# Nanobody mutations at the surface of sulfurtransferase TusB

The target is the sulfurtransferase TusB from Gammaproteobacteria: MILHTVNKPPSHAALSDCLAVMASDDLMLLIEDGVYCLHEVSGDSRVHVLTPDLEARGLWDRLPAELTAVDYAGFVGLCTRVNKIKTWA

The starting binder is a nanobody (VHH): EVQLVESGGGLVQPGGSLRLSCAASGYTYIIIGIGWYRQAPGKGREFVAAIDLEGNTWYADSVKGRFTISRDNSKNTVYLQMNSLRAEDTAVYYCAAITVYGAEFYYWGQGTQVTVSS

The two are predicted to dock like this:
Amino acid sequence: MILHTVNKPPSHAALSDCLAVMASDDLMLLIEDGVYCLHEVSGDSRVHVLTPDLEARGLWDRLPAELTAVDYAGFVGLCTRVNKIKTWA
Amino acid sequence: EVQLVESGGGLVQPGGSLRLSCAASGYTYIIIGIGWYRQAPGKGREFVAAIDLEGNTWYADSVKGRFTISRDNSKNTVYLQMNSLRAEDTAVYYCAAITVYGAEFYYWGQGTQVTVSS
């Protein structure tokens, strides 16, 4: 199980490259400008979004109900569950 | 640069106790937690315990009830109290700083050996 992080907006190839290789039991976390991808992945239960980055960009009200928001403690929790973290930047 | 120094490892009999320390210094990234991981010979590195800035704790199922992670609020030092040690706890124990925005998500110490044998 790998945690994939995406920190680029949907105009960048990071999201599409990540989706092309991530396994069905892998997890994704949108961080920084990656939180702008939330609409592209709203139906994907593997995807999490970092709460501080949503708040910083004023996107709190736009979080789809299907996506899981995590705060910093939630991120530590994800780190304890995975074997590896991979960055898509 | 984050630097982590582990100490407190050693040889102990089954049922014994050890306390590991992890001193963190010199960081330029947001550290959101400190964790302990271990690696036995021929095995992958596995999660043991973690503590975050607010004092929330996580434990691997194999150590719950025997190990306690704690933090000195006045220092960047995290402790792992290991009680009721078993032979299967034998490993190199690594401290890790957990970050979310840096070039790395983990910054690792050099490790400290824990050996449990009769």

The site centers on a helical stretch of the target that displays Y72, A73, F75, V76, G77, C79 and T80. Beside it lie strand residues T5, L50, I85 and T87, loop residues I31 and E32, and helical D53. The nanobody reaches this surface mainly through CDR3, with further contacts from I32 in CDR1, W58 in CDR2 and F47 in the framework. Numbering runs sequentially along each chain and follows no antibody scheme.

All structures and changes in binding described here are computed, and none is measured. Every mutation is in the binder, and each mutant is compared with the parent sequence, meaning the best design up to that point.

## CDR3 and CDR2 along the target helix

The first mutation, V100D, replaces a CDR3 valine that rests against target Y72 and F75. The mutant comes out behind in the prediction, and the parent sequence stays. No reliable binding arrangement emerges for it. A likely reason is that a carboxylate pressed against aromatic rings gives up water without finding a compensating partner.

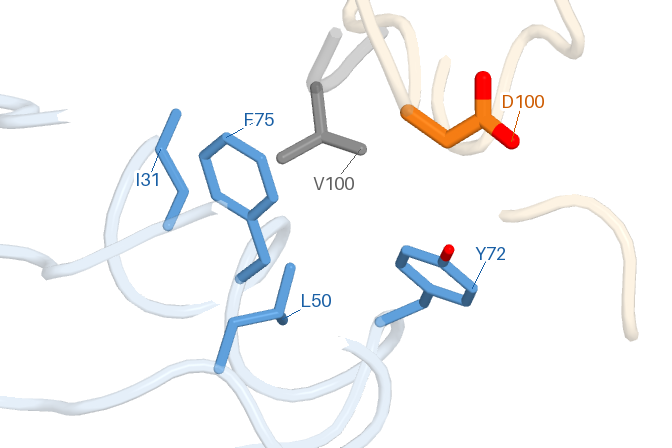
V100D is shown near target I31, L50, Y72 and F75, with the old side chain gray, the new one orange and target residues blue. These views use one predicted model apiece and draw its polar contacts as dashes; the text follows the consensus of the predictions, so the two can differ.

Y106E changes a CDR3 tyrosine that lies against target I85 and hydrogen bonds to the backbone of target C79. In the prediction it falls behind, and it is dropped. The glutamate keeps no stable contact, and the nanobody shifts: binder I98 gains target V76 and C79, while binder V100 loses target F75 and binder Y101 loses target E32 and L50. A charged side chain probably makes a poor cover for I85.

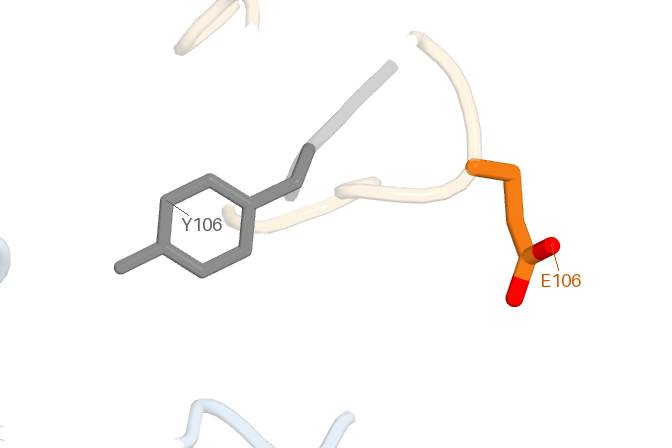
Y106E is shown with the old binder laid onto the new pose, and no target residue is close enough to be drawn.

In CDR2, W58Y alters a tryptophan spread across target A73, V76, G77 and T80. The prediction puts this mutant about level, so W58 remains. Tyrosine still covers V76, G77 and T80 and hydrogen bonds to the A73 backbone. Binder D52 settles against target A73 and V76, but binder E54 nears the like-charged target D71. Either ring appears adequate, or these gains and costs may cancel.

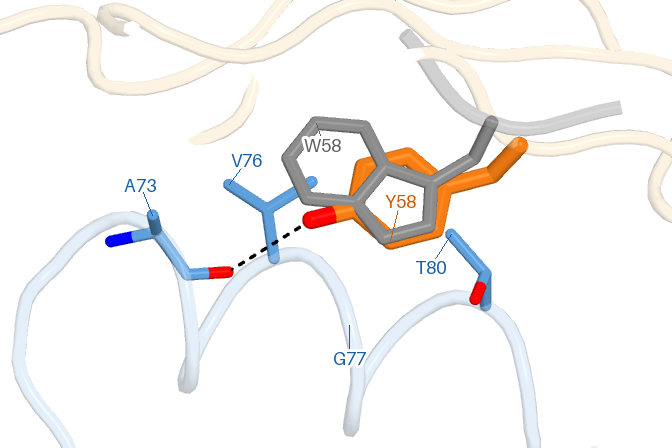
W58Y is shown with target A73, V76, G77 and T80.

## Contacts around target Y72 and F75

V100M/Y101H changes both the valine on target Y72 and F75 and its neighbor, which touches target E32, L50, D53 and Y72 and hydrogen bonds to the last two. Predicted binding is roughly unchanged, and neither mutation is kept. Methionine retains the valine's contacts and adds L50, whereas histidine holds only the hydrogen bond to Y72. Binder I98 and Y106 also gain packing against target C79. The added packing may offset what histidine loses, but the separate effects are unknown.

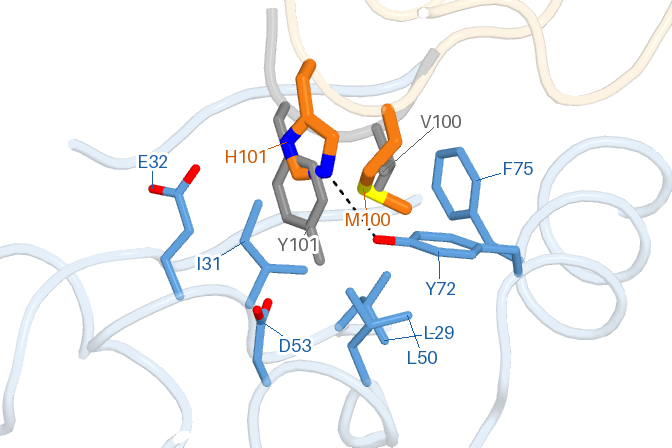
V100M/Y101H is shown with target L29, I31, E32, L50, D53, Y72 and F75.

F105Y adds a hydroxyl to the CDR3 ring that contacts target T5, F75 and I85. This mutant draws about even in the prediction, and the parent sequence is retained. Tyrosine stays against T5 and F75 but leaves I85. It forms no hydrogen bond to the target, so the hydroxyl seems to bring little here.

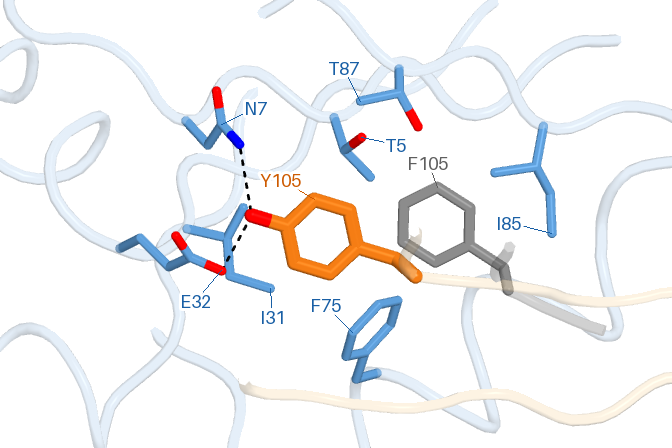
F105Y is shown with target T5, N7, I31, E32, F75, I85 and T87.

V100N places a neutral amide where valine meets target Y72 and F75. It comes out behind in the prediction and is set aside. Asparagine touches and hydrogen bonds to Y72 but loses F75, and binder Y101 loses target E32, L50 and its hydrogen bond to D53. Binder Y37 gains a hydrogen bond to the target C79 backbone, and binder I98 gains target V76 and C79, evidently without making up the difference. Taken with the aspartate and methionine mutants, this suggests that position 100 needs a nonpolar side chain.

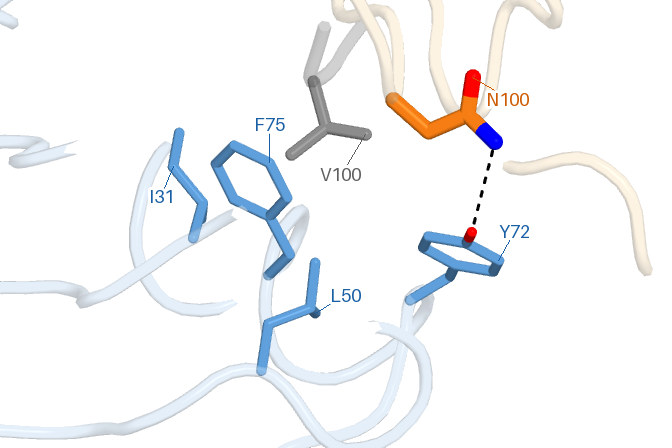
V100N is shown with target I31, L50, Y72 and F75.

D52F puts a large ring in place of a CDR2 aspartate that only grazes target A73 and V76. The prediction leaves this mutant far behind, and D52 stays. No dependable model of the complex results, so there are no new contacts to explain the loss. The ring may be too bulky for the space beside the helix, or the aspartate may help shape CDR2.

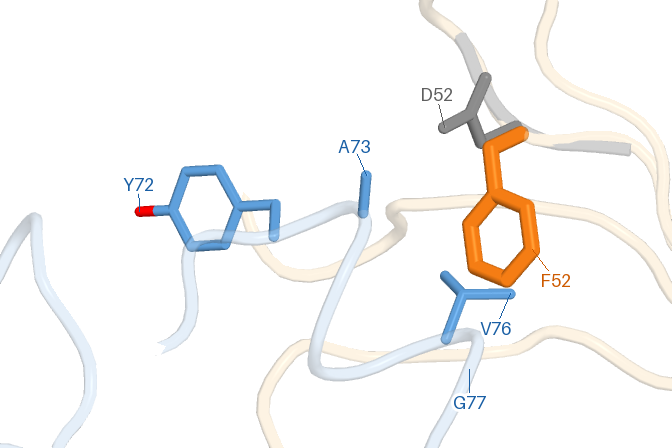
D52F is shown with the mutant laid onto the earlier design's pose, beside target Y72, A73, V76 and G77.

## The start of CDR3 and the CDR1 contact

T99S removes a methyl group from a CDR3 residue in only marginal contact with target F75. The predicted result is essentially a tie, and the mutation is not adopted. Serine is just as peripheral, which suggests that the methyl contributes little to the interface.

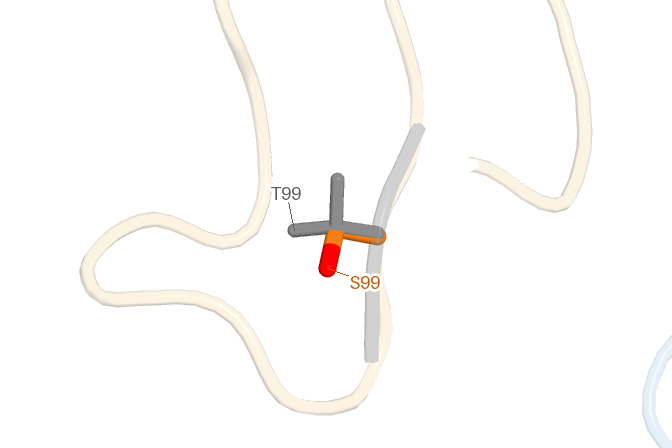
T99S is shown with no target residue close enough to be drawn.

One position earlier, I98Y replaces an isoleucine that leans on target F75. This mutant comes out ahead in the prediction and becomes the parent sequence. The tyrosine lies against target V76 and C79 in place of F75. Its larger ring probably covers this nonpolar part of the helix more fully, while other binder residues continue to cover F75.

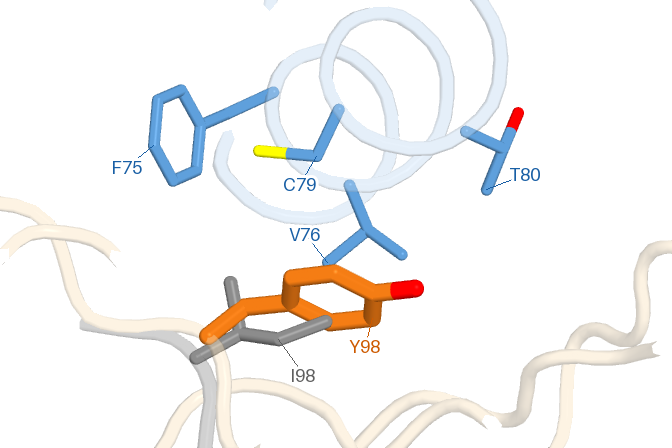
I98Y is shown with target F75, V76, C79 and T80.

In CDR1, I32V shortens a side chain that sits against target Y72, F75 and V76. The prediction shows no clear change, so the parent sequence keeps I32. Valine reaches the same target residues, and the extra carbon of isoleucine appears dispensable.

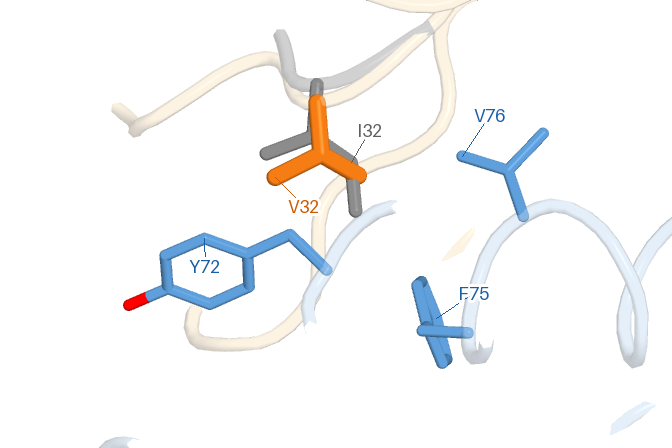
I32V is shown with target Y72, F75 and V76.

Y98F/T99H removes the hydroxyl from the ring on target V76 and C79 and enlarges the residue that skims target F75. The pair ends up behind in the prediction and is discarded. Both positions keep their previous contacts, while binder Y101 gains target I31 and binder F105 gains target T87. These contacts do not explain the decline, and neither mutation can be singled out as its cause.

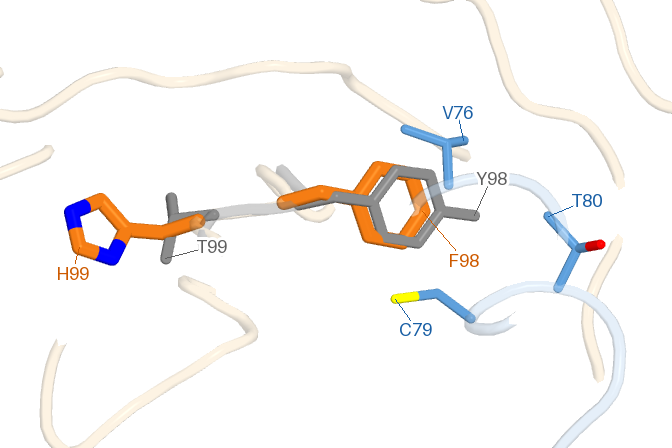
Y98F/T99H is shown with target V76, C79 and T80.

## The target strands and the acidic edge

F105H exchanges the phenyl ring, which in this parent sequence touches target T5 and I85, for an imidazole. The prediction places the mutant ahead, and H105 is carried forward alongside Y98. Histidine contacts target T5, F75 and I85 and hydrogen bonds to T5 and T87, although binder W58 loses target A73. A compact polar ring probably suits this mixed surface because it can pair with the threonine hydroxyls while still covering nonpolar side chains.

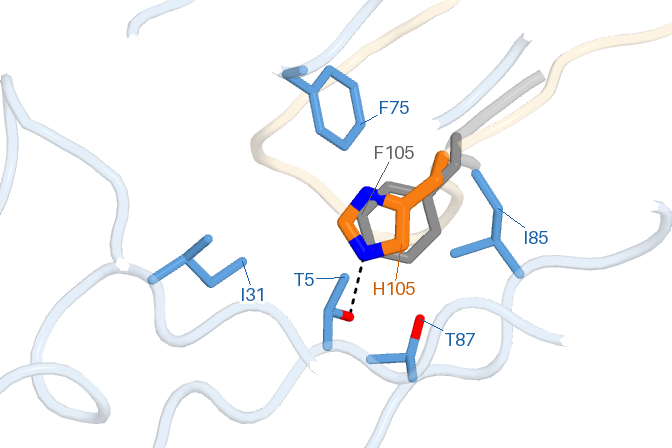
F105H is shown with target T5, I31, F75, I85 and T87.

H105Y substitutes a longer ring for the histidine that bonds to target T5 and T87 and touches F75 and I85. This mutant comes out far behind in the prediction, so histidine stays. Tyrosine lies against target T5, I31 and T87 and hydrogen bonds to N7 and E32, giving up the threonine bonds along with F75 and I85. Binder Y101 also loses packing on target L50 and Y72, and binder Y106 loses its bond to the target C79 backbone. Tyrosine was level with phenylalanine in an earlier background, so the drop likely reflects both the loss of histidine's fit and the disturbance of neighboring contacts in this one.

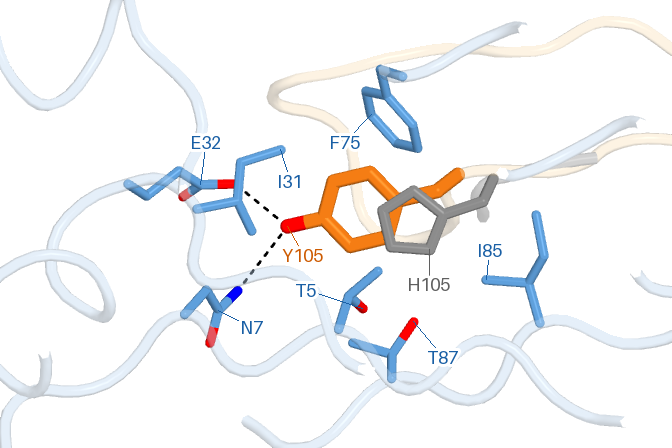
H105Y is shown with target T5, N7, I31, E32, F75, I85 and T87.

Y101D replaces the ring that spans target E32, L50, D53 and Y72 and hydrogen bonds to D53 and Y72. The mutant trails in the prediction and is not retained. Aspartate makes only a glancing contact with E32, though binder W58 regains target A73. The short side chain probably cannot span this patch, and its negative charge is a poor match for E32 and D53.

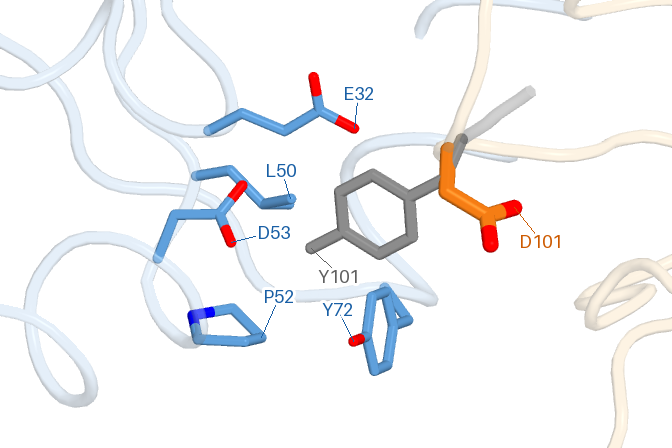
Y101D is shown with target E32, L50, P52, D53 and Y72.

## CDR1 and the end of CDR3

I32Q introduces an amide at the CDR1 contact with target Y72, F75 and V76. The prediction puts it far behind, and the parent sequence stands. The mutant yields no trustworthy docked arrangement. Since valine is tolerated here, the likely problem is a longer, polar side chain in a snug hydrophobic contact.

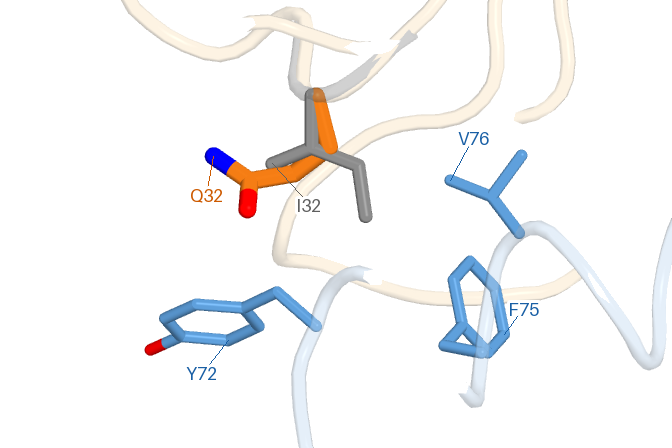
I32Q is shown with the mutant laid onto the earlier design's pose, beside target Y72, F75 and V76.

I32V/Y106I shortens that same CDR1 residue and replaces the tyrosine that now touches target K84 and I85 and hydrogen bonds to the C79 backbone. The combination comes out ahead in the prediction and becomes the parent sequence. Valine keeps target Y72, F75 and V76, while isoleucine contacts only I85. Binder Y37 loses a hydrogen bond to the target C79 backbone, and binder Y101 loses its contacts with target Y72, so the contacts do not readily explain the gain. The earlier neutral result for I32V points toward Y106I, but the background differs and Y106I is never tested alone. Compared with the glutamate mutant, the result suggests that nonpolar contact with I85 matters more at position 106 than a hydrogen bond.

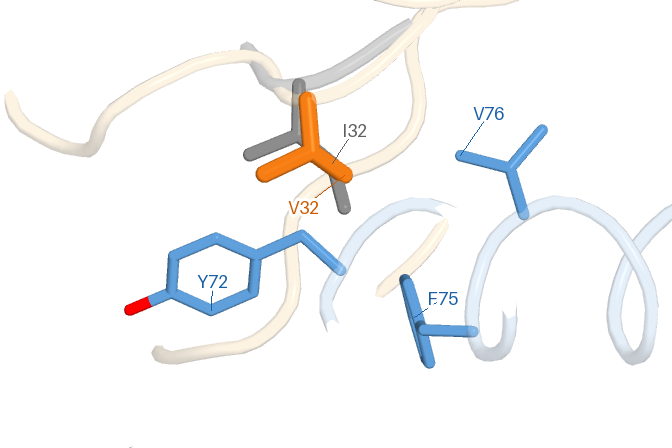
The I32V mutation is shown with target Y72, F75 and V76.

## What TusB wants from a binder

The best design overall carries I32V/I98Y/F105H/Y106I: EVQLVESGGGLVQPGGSLRLSCAASGYTYIIVGIGWYRQAPGKGREFVAAIDLEGNTWYADSVKGRFTISRDNSKNTVYLQMNSLRAEDTAVYYCAAYTVYGAEHIYWGQGTQVTVSS

It comes out far ahead of the starting nanobody in the prediction, and its interface is modelled with confidence.

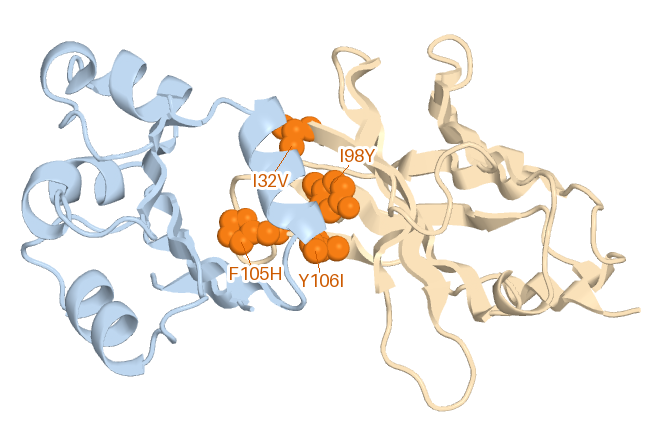
The whole final complex is shown with the target pale blue, the binder pale orange and side chains that differ from the start as orange spheres.

The predictions favor hydrophobic coverage of the target helix. Binder positions 32 and 100 suit nonpolar side chains against target Y72 and F75, and position 98 favors tyrosine over isoleucine, reaching target V76 and C79. Binder position 58 accepts tryptophan or tyrosine along the helix, with binder F47 resting on target T80.

Beside the helix, the predictions favor histidine at binder position 105, bonded to target T5 and T87, and the final model adds a hydrogen bond from the binder A103 backbone to T87. Binder Y101 covers target E32 and L50 and bonds to D53. Binder position 106 suits a hydrophobic side chain against target I85.

The predictions argue against acidic residues at binder positions 100, 101 and 106, amides at 32 and 100, phenylalanine at 52, and tyrosine in place of H105. New hydrogen bonds appear to help when they preserve the surrounding packing, and not when they come at its expense.